# Fitting a nanobody to a four-helix bundle

A helical surface that mixes hydrocarbon with charge poses a chemical problem: a binder must cover the nonpolar patches without stranding polar groups away from water. Here the surface belonged to a four-helix bundle protein from a Myxococcales bacterium, and the binder was a nanobody. All structures and binding outcomes were computed, with no experimental measurement behind them.

Target: MFGHQRLYCYNLCLGVAKRMPELIGSWPSGSGYLVDQLKRALSSVILNIAEGNGRKSIKERRRFFDIAIGSAAEVSSIFDVARAYGYITEPVYEELQSELLQVVRMLYKLK

Starting nanobody: QVQLQESGGGLVQPGGSLRLSCTASESSDNISIMGWYRQISGKERELVARIFFELDYTDYSDSVKGRFTITRDNTKNTVYLQMNSLKRGDTAVYYCNAWYWEGDELVQIWGQGTQVTVSS

A model of the two together, with the target as the first chain:
């Protein structure tokens, strides 16, 4: 059961990631720094969920999931900035934040 | 079951170039992350470069930034590591690595490794 839930958590994060190319492709020139930060932070979430999922040790898994949670908070902050700059619409912003919150809630329960 | 096939290693002089390739045995639709690690003799295996397929994002270790470039082909089942301005310190066994989805399991796999030797 827990392995199944960790896999769903990973897939939810992948779902967010798959939306990013189309989303950021609409952002204006000069947003490149923010785009790079977003890709780096979201890649960190993905990697650390994958790494934690592969660990037999609870202590090692928790360490990776804590990093993933921190990186997800960074992604959330980047979406705050994107909204403030008008790069994403309010409905898209709310949907992305809801998906990230779900990832974070699952990581807290699974770590 | 996915397997990784590396090629392209060899002997090269300092300042030279090599290109490594790694091909996954199955469709890349299930591969999420693919990349290269290396093991310098007497040291732990370390990241060199990797691609996150969904984001098309590349991640490099500081020791290779600006000299090495990771790319993937149109089929998404092969990645290349272009290694330029090679130094004696780059001598290592280079391992291809991938994370992929097999059924409802997330699996990490490694290639057999290919030797890169930088020597005059």
């Amino acid at each position: 059961m827990f392995g199944h839930q960790r896999l769903y958590c990973y897939n939810l994060c992948l779902g967010v990631a798959k939306r990013m190319p189309e989303l950021i492709g609409s952002w204006p020139s000069g947003s490149g720094y923010l785009v790079d930060q977003l890709k780096r932070a979201l890649s960190s979430v993905i990697l650390n969920i994958a790494e934690g999922n592969g660990r037999k040790s609870i202590k090692e898994r928790r360490r990776f999931f804590d990093i993933a949670i921190g990186s997800a908070a960074e992604v959330s902050s980047i979406f705050d900035v994107a909204r403030a700059y008008g790069y994403i619409t309010e409905p898209v912003y709310e949907e992305l934040q809801s998906e990230l919150l779900q990832v974070v809630r699952m990581l807290y329960k699974l770590k | 079951q996915v397997q990784l096939q590396e090629s392209g290693g060899g002997l090269v002089q300092p300042g030279g170039s090599l290109r490594l390739s790694c091909t996954a045995s199955e469709s890349s639709d299930n591969i999420s992350i693919m990349g290269w690690y290396r093991q310098i003799s007497g040291k732990e295996r370390e990241l060199v470069a990797r691609i996150f397929f969904e984001l098309d994002y590349t991640d490099y270790s500081d020791s290779v930034k600006g000299r090495f470039t990771i790319t993937r082909d149109n089929t998404k089942n092969t990645v290349y590591l272009q290694m330029n301005s090679l130094k004696r310190g780059d001598t290592a066994v280079y391992y291809c690595n991938a994370w992929y989805w097999e059924g409802d399991e997330l699996v990490q796999i490694w290639g057999q490794g290919t030797q890169v030797t930088v020597s005059s």

Numbering is sequential along each chain, rather than by an antibody scheme. Initially, the nanobody's CDR1 loop touched target Tyr10 and Leu47, CDR2 reached from target Leu14 to Leu47, and CDR3 met target residues including Leu7 and Ala50. Each variant was compared with the incumbent, the best design up to that point. All replacements were in the nanobody.

## W101M and D104N

With W101M and D104N adopted in CDR3, the target was predicted to be held much more tightly. Trp101 had packed against target Leu7 and Asn11, whereas flexible Met101 lay against Leu7 and Tyr10. Asn104 removed a charge and only grazed target Leu7, which Asp104 had contacted. Neither replacement could be credited alone, and both were carried forward.

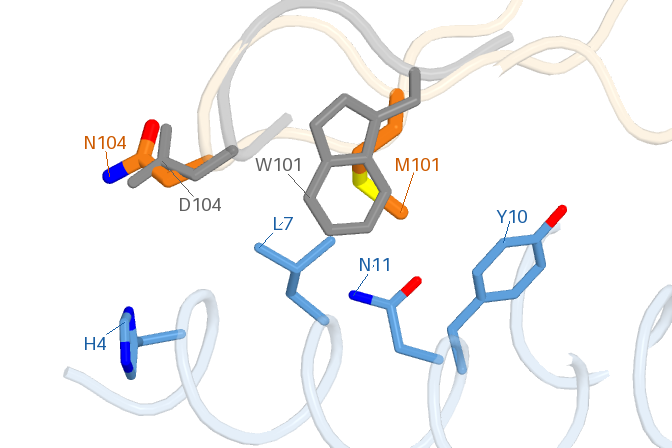
W101M and D104N near target His4, Leu7, Tyr10 and Asn11, with old side chains gray, new ones orange and target residues blue. The close-ups each come from a single predicted structure, whose polar contacts are dashed; the discussion ignores those that don't recur across predictions.

## F52N

Predicted affinity with F52N, in CDR2, was greatly diminished. Phe52 had covered target Ser43 and Leu47, but Asn52 reached only Ser43. A small polar amide was probably a poor cover for this largely nonpolar patch.

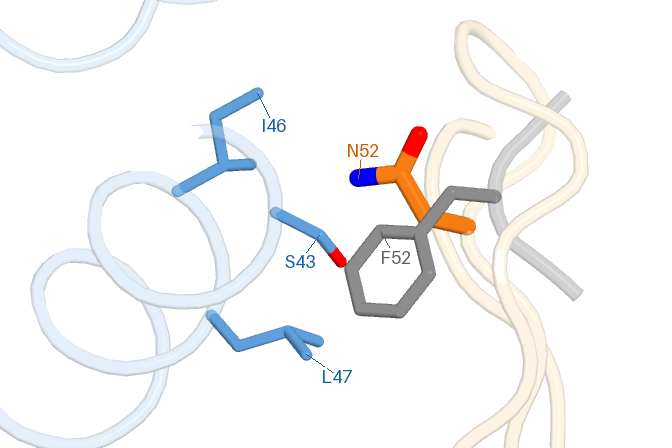
F52N beside target Ser43, Ile46 and Leu47.

## S32P and L55I

The modeled complex suggested that S32P with L55I loosened binding greatly. In CDR1, Pro32 pressed against target Tyr10 and Leu14, which serine had only brushed. In CDR2, Ile55 lost leucine's contacts with target Met20 and Leu42 and its backbone hydrogen bond to Lys39. Either proline's rigidity or isoleucine's branching near the backbone could have been responsible.

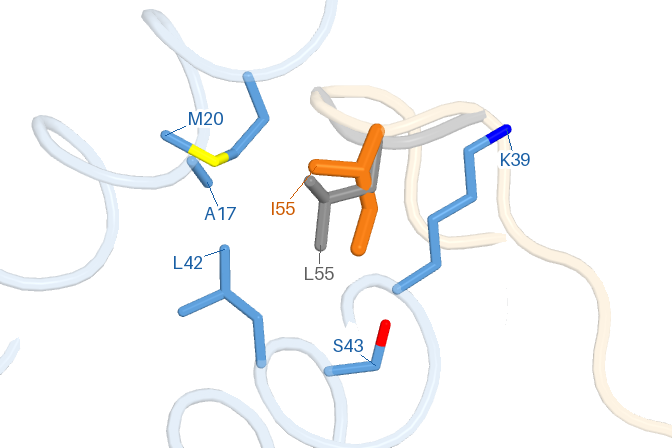
L55I among target Ala17, Met20, Lys39, Leu42 and Ser43.

## Y100V

Our model suggested that Y100V, in CDR3, enhanced recognition of the target. Neither tyrosine nor valine made steady contact there, although nanobody Ile33 regained a contact with target Leu47. The effect was presumably indirect, perhaps through loop shape. This variant became the incumbent.

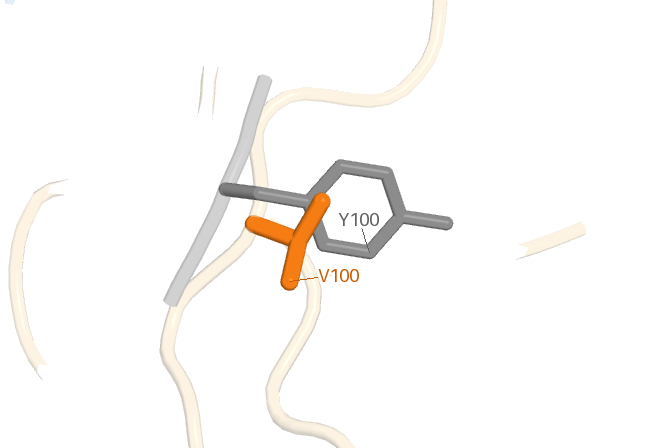
Y100V, with no target residue close enough to be drawn.

## F52L

The F52L variant was judged better than the incumbent in predicted binding. Leu52 kept target Ser43 and exchanged Leu47 for Ile46, suggesting that a compact hydrocarbon fitted better than a flat ring. Elsewhere, nanobody Arg50 gained a salt bridge and framework Tyr37 a hydrogen bond, both to target Glu51, while a few CDR2 contacts lapsed. Leu52 was carried forward.

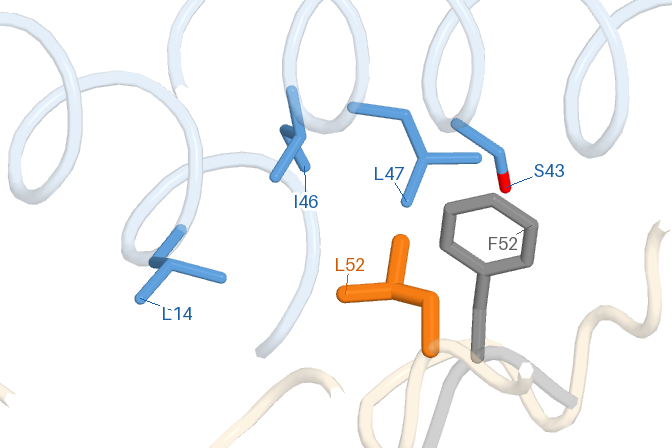
F52L with target Leu14, Ser43, Ile46 and Leu47.

## G103D

What G103D produced was essentially unaltered predicted binding. Glycine and aspartate alike scarcely reached target Leu7 from this CDR3 position, so the added charge probably stayed in water. The incumbent kept Gly103.

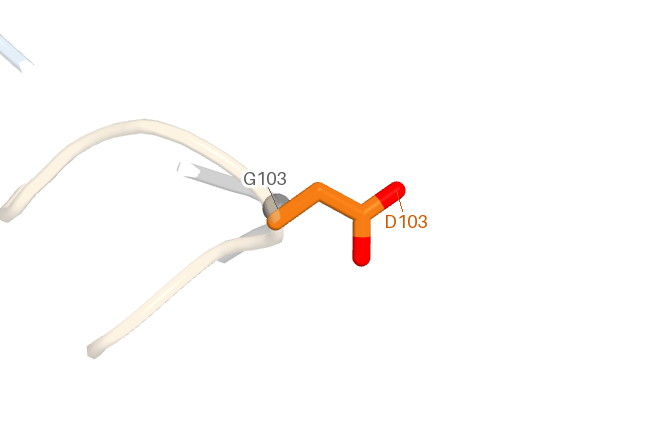
G103D, with no target residue near enough to appear.

## L106I

With L106I adopted in CDR3, the target was expected to be held more weakly. Leu106 had packed against target Tyr10, Ala50 and Asn53, with a backbone hydrogen bond to Asn53. Isoleucine preserved that bond but traded Ala50 for Leu7. Because the two are isomers, shape was the likely cause.

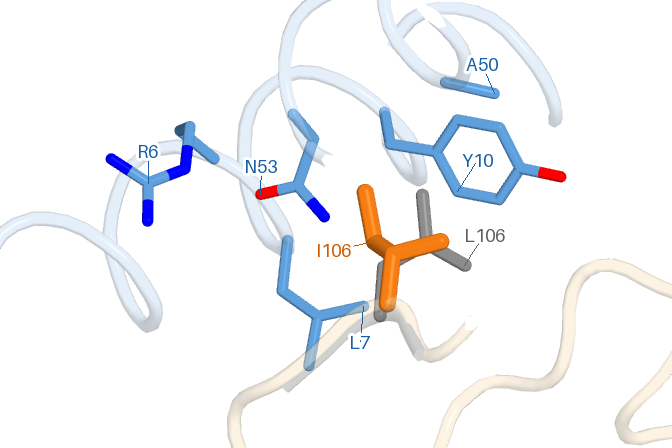
L106I amid target Arg6, Leu7, Tyr10, Ala50 and Asn53.

## S32I

Predicted affinity fell sharply with S32I. Ser32 had rested on target Leu14, and isoleucine added Tyr10. However, nanobody Ile33 lost target Tyr10, nanobody Glu54 lost target Leu14, and a backbone hydrogen bond between nanobody Asn104 and target His4 disappeared. The larger side chain apparently displaced its neighbors.

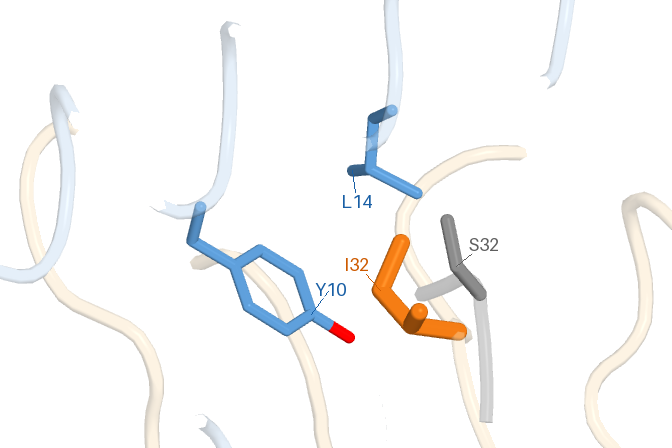
S32I against target Tyr10 and Leu14.

## R50N and L106P

The modeled complex indicated that R50N with L106P loosened binding. In CDR2, the short Asn50 gave up arginine's salt bridge to target Glu51 and its packing on Leu47. Pro106, which lacks a backbone NH, touched target Leu7 and Tyr10 but lost Ala50 and the hydrogen bond to Asn53. The two costs could not be separated.

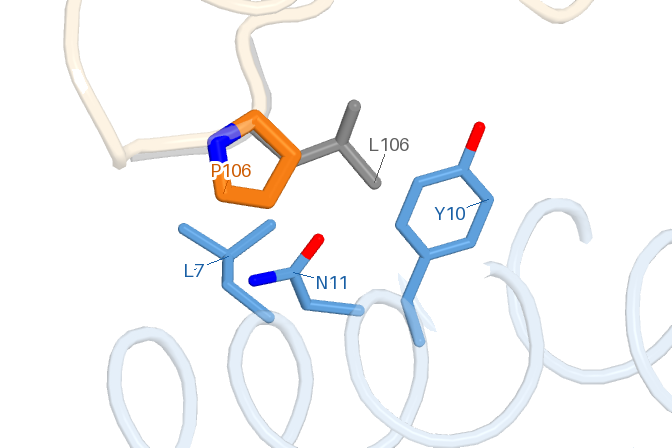
L106P near target Leu7, Tyr10 and Asn11, with the old binder laid onto the new pose.

## R50D

Our model suggested that R50D severely hindered recognition. The variant had no reliable bound arrangement, so its contacts could not be read. Replacing the partner of target Glu51 with a like charge plausibly turned attraction into repulsion, and aspartate also lacked the long stem that had covered target Leu47.

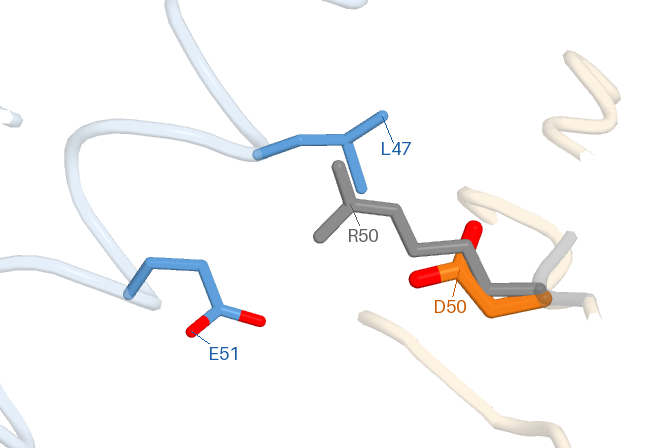
R50D near target Leu47 and Glu51, with the variant laid onto the earlier design's pose.

## W99L

The W99L variant was judged worse in predicted binding. In CDR3, Trp99 had lain across target Ala50 and Gly54, small residues that leave room for a broad ring. Leu99 touched target Tyr10 and Ala50 instead, and nanobody Leu106 lost its own contact with that alanine. Leucine probably covered this flat patch less well.

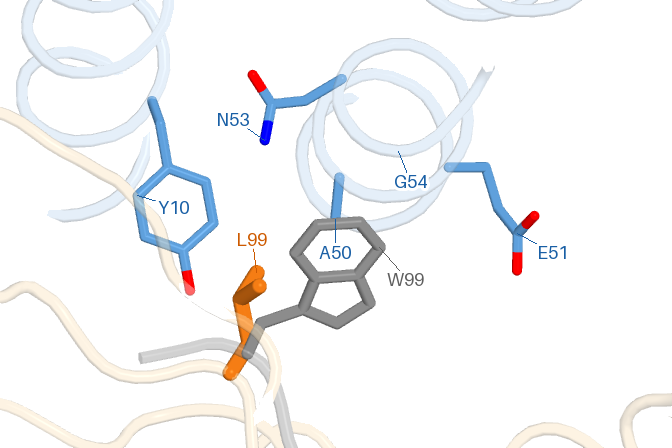
W99L with target Tyr10, Ala50, Glu51, Asn53 and Gly54.

## S32V and E105V

Together, S32V and E105V produced much weaker predicted binding. Val32 still touched target Leu14, while CDR3 Val105 lost glutamate's contact with target Gly3. Nanobody Ile33 and Glu54 shed the same contacts as with S32I, hinting again at crowding, although E105V may have contributed.

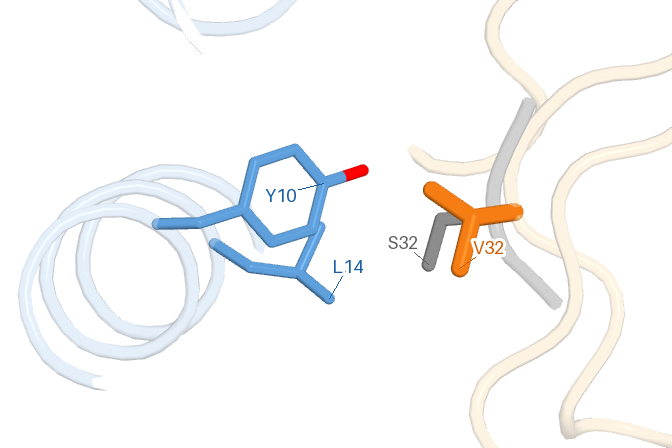
S32V beside target Tyr10 and Leu14.

## Y57F and L106F

With Y57F and L106F adopted, the target was predicted to be held less tightly. In CDR2, Phe57 lacked tyrosine's hydroxyl but kept its contacts with target Arg40, Ser43 and Leu47. Phe106 retained all of leucine's partners and added target Leu7. These contacts did not explain the decline.

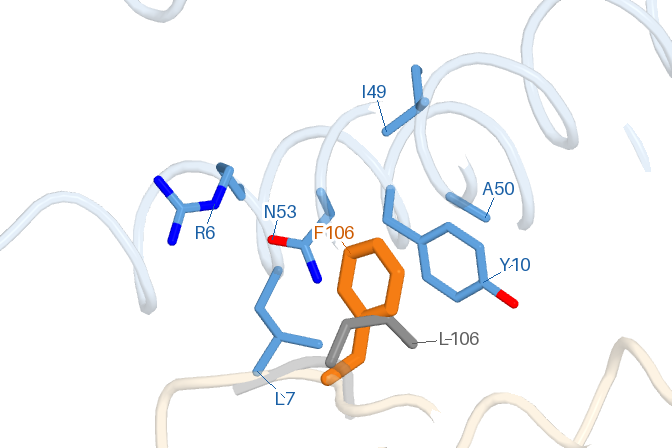
L106F among target Arg6, Leu7, Tyr10, Ile49, Ala50 and Asn53.

## E54M

Predicted affinity was diminished by E54M, in CDR2. Methionine kept glutamate's contacts with target Leu14 and Lys18 and added Ala17. The lost negative charge may have complemented Lys18, although no salt bridge had been modeled there.

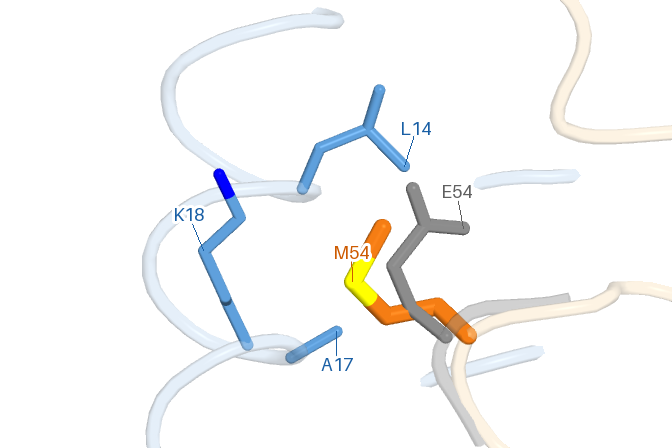
E54M alongside target Leu14, Ala17 and Lys18.

## L106F

The modeled complex suggested that L106F alone loosened binding. The ring extended leucine's contacts to target Arg6 and Leu7, but the backbone hydrogen bonds from nanobody positions 106 and 104 to target Asn53 and His4 were lost. Phenylalanine was probably too bulky, which could also account for its result alongside Y57F.

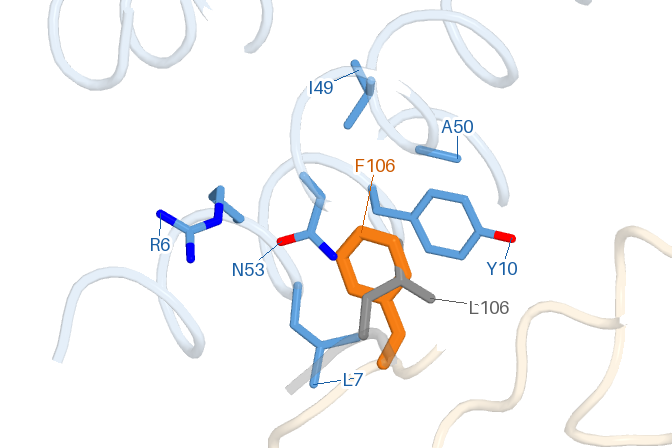
L106F with target Arg6, Leu7, Tyr10, Ile49, Ala50 and Asn53.

## Y57F and W99F

Our model suggested that Y57F with W99F left recognition about the same. Phe57 again preserved tyrosine's contacts, and Phe99 kept target Ala50 while exchanging Gly54 for Glu51. Unless the effects canceled, an aromatic ring sufficed at each position. The incumbent was retained.

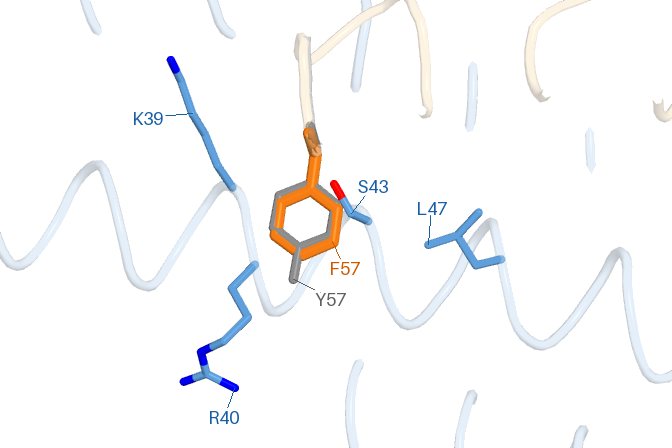
Y57F near target Lys39, Arg40, Ser43 and Leu47.

## L106K

The L106K variant was judged far worse in predicted binding. Lysine lay against target Leu7 and Tyr10, abandoning Ala50 and Asn53, and nanobody Asn104 lost its hold on target His4. A charged side chain was probably ill suited to this mostly nonpolar recess.

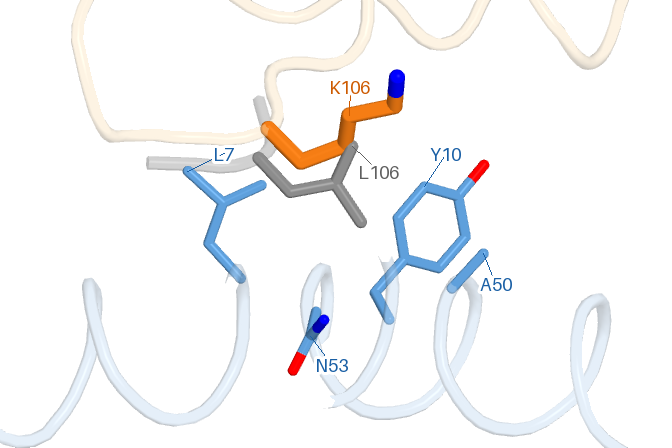
L106K among target Leu7, Tyr10, Ala50 and Asn53.

## The resulting design

The best design combined F52L, Y100V, W101M and D104N. It was predicted to bind far better than the starting nanobody, with a confidently modeled interface.

Final nanobody: QVQLQESGGGLVQPGGSLRLSCTASESSDNISIMGWYRQISGKERELVARILFELDYTDYSDSVKGRFTITRDNTKNTVYLQMNSLKRGDTAVYYCNAWVMEGNELVQIWGQGTQVTVSS

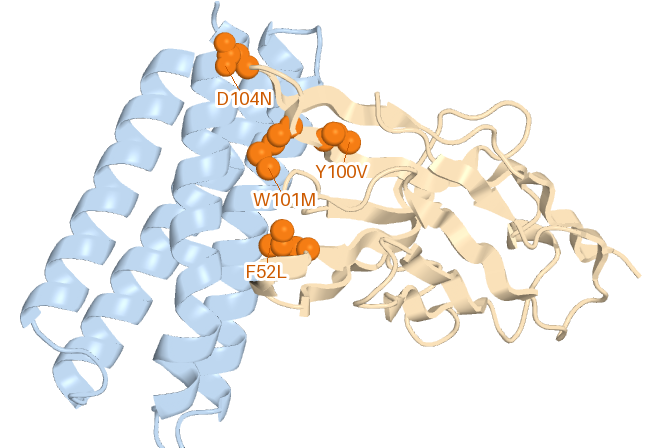
The whole final complex, with the target pale blue, the binder pale orange and side chains that differ from the start as orange spheres.

## What this target wants from a binder

The predictions favored nonpolar side chains of closely matched shape: Leu52 against target Ser43 and Ile46, Leu106 between target Tyr10, Ala50 and Asn53, and an aromatic ring at nanobody position 99 over target Ala50. Nanobody Leu55 and Tyr57 covered the stretch around target Ser43, and Met101 covered target Leu7 and Tyr10, although none was tested alone. Met101 was favored together with Asn104, and Val100 helped without steady contact.

Charge was favored where the target complemented it, with nanobody Arg50 facing target Glu51 and, less certainly, nanobody Glu54 beside target Lys18. Serine was preferred at nanobody position 32.

The predictions argued against added bulk at nanobody position 32, an acid at 50, a small polar residue at 52, and every tested departure from leucine at 106. Extra contact at one position was often a poor bargain when it cost neighboring residues their packing or hydrogen bonds.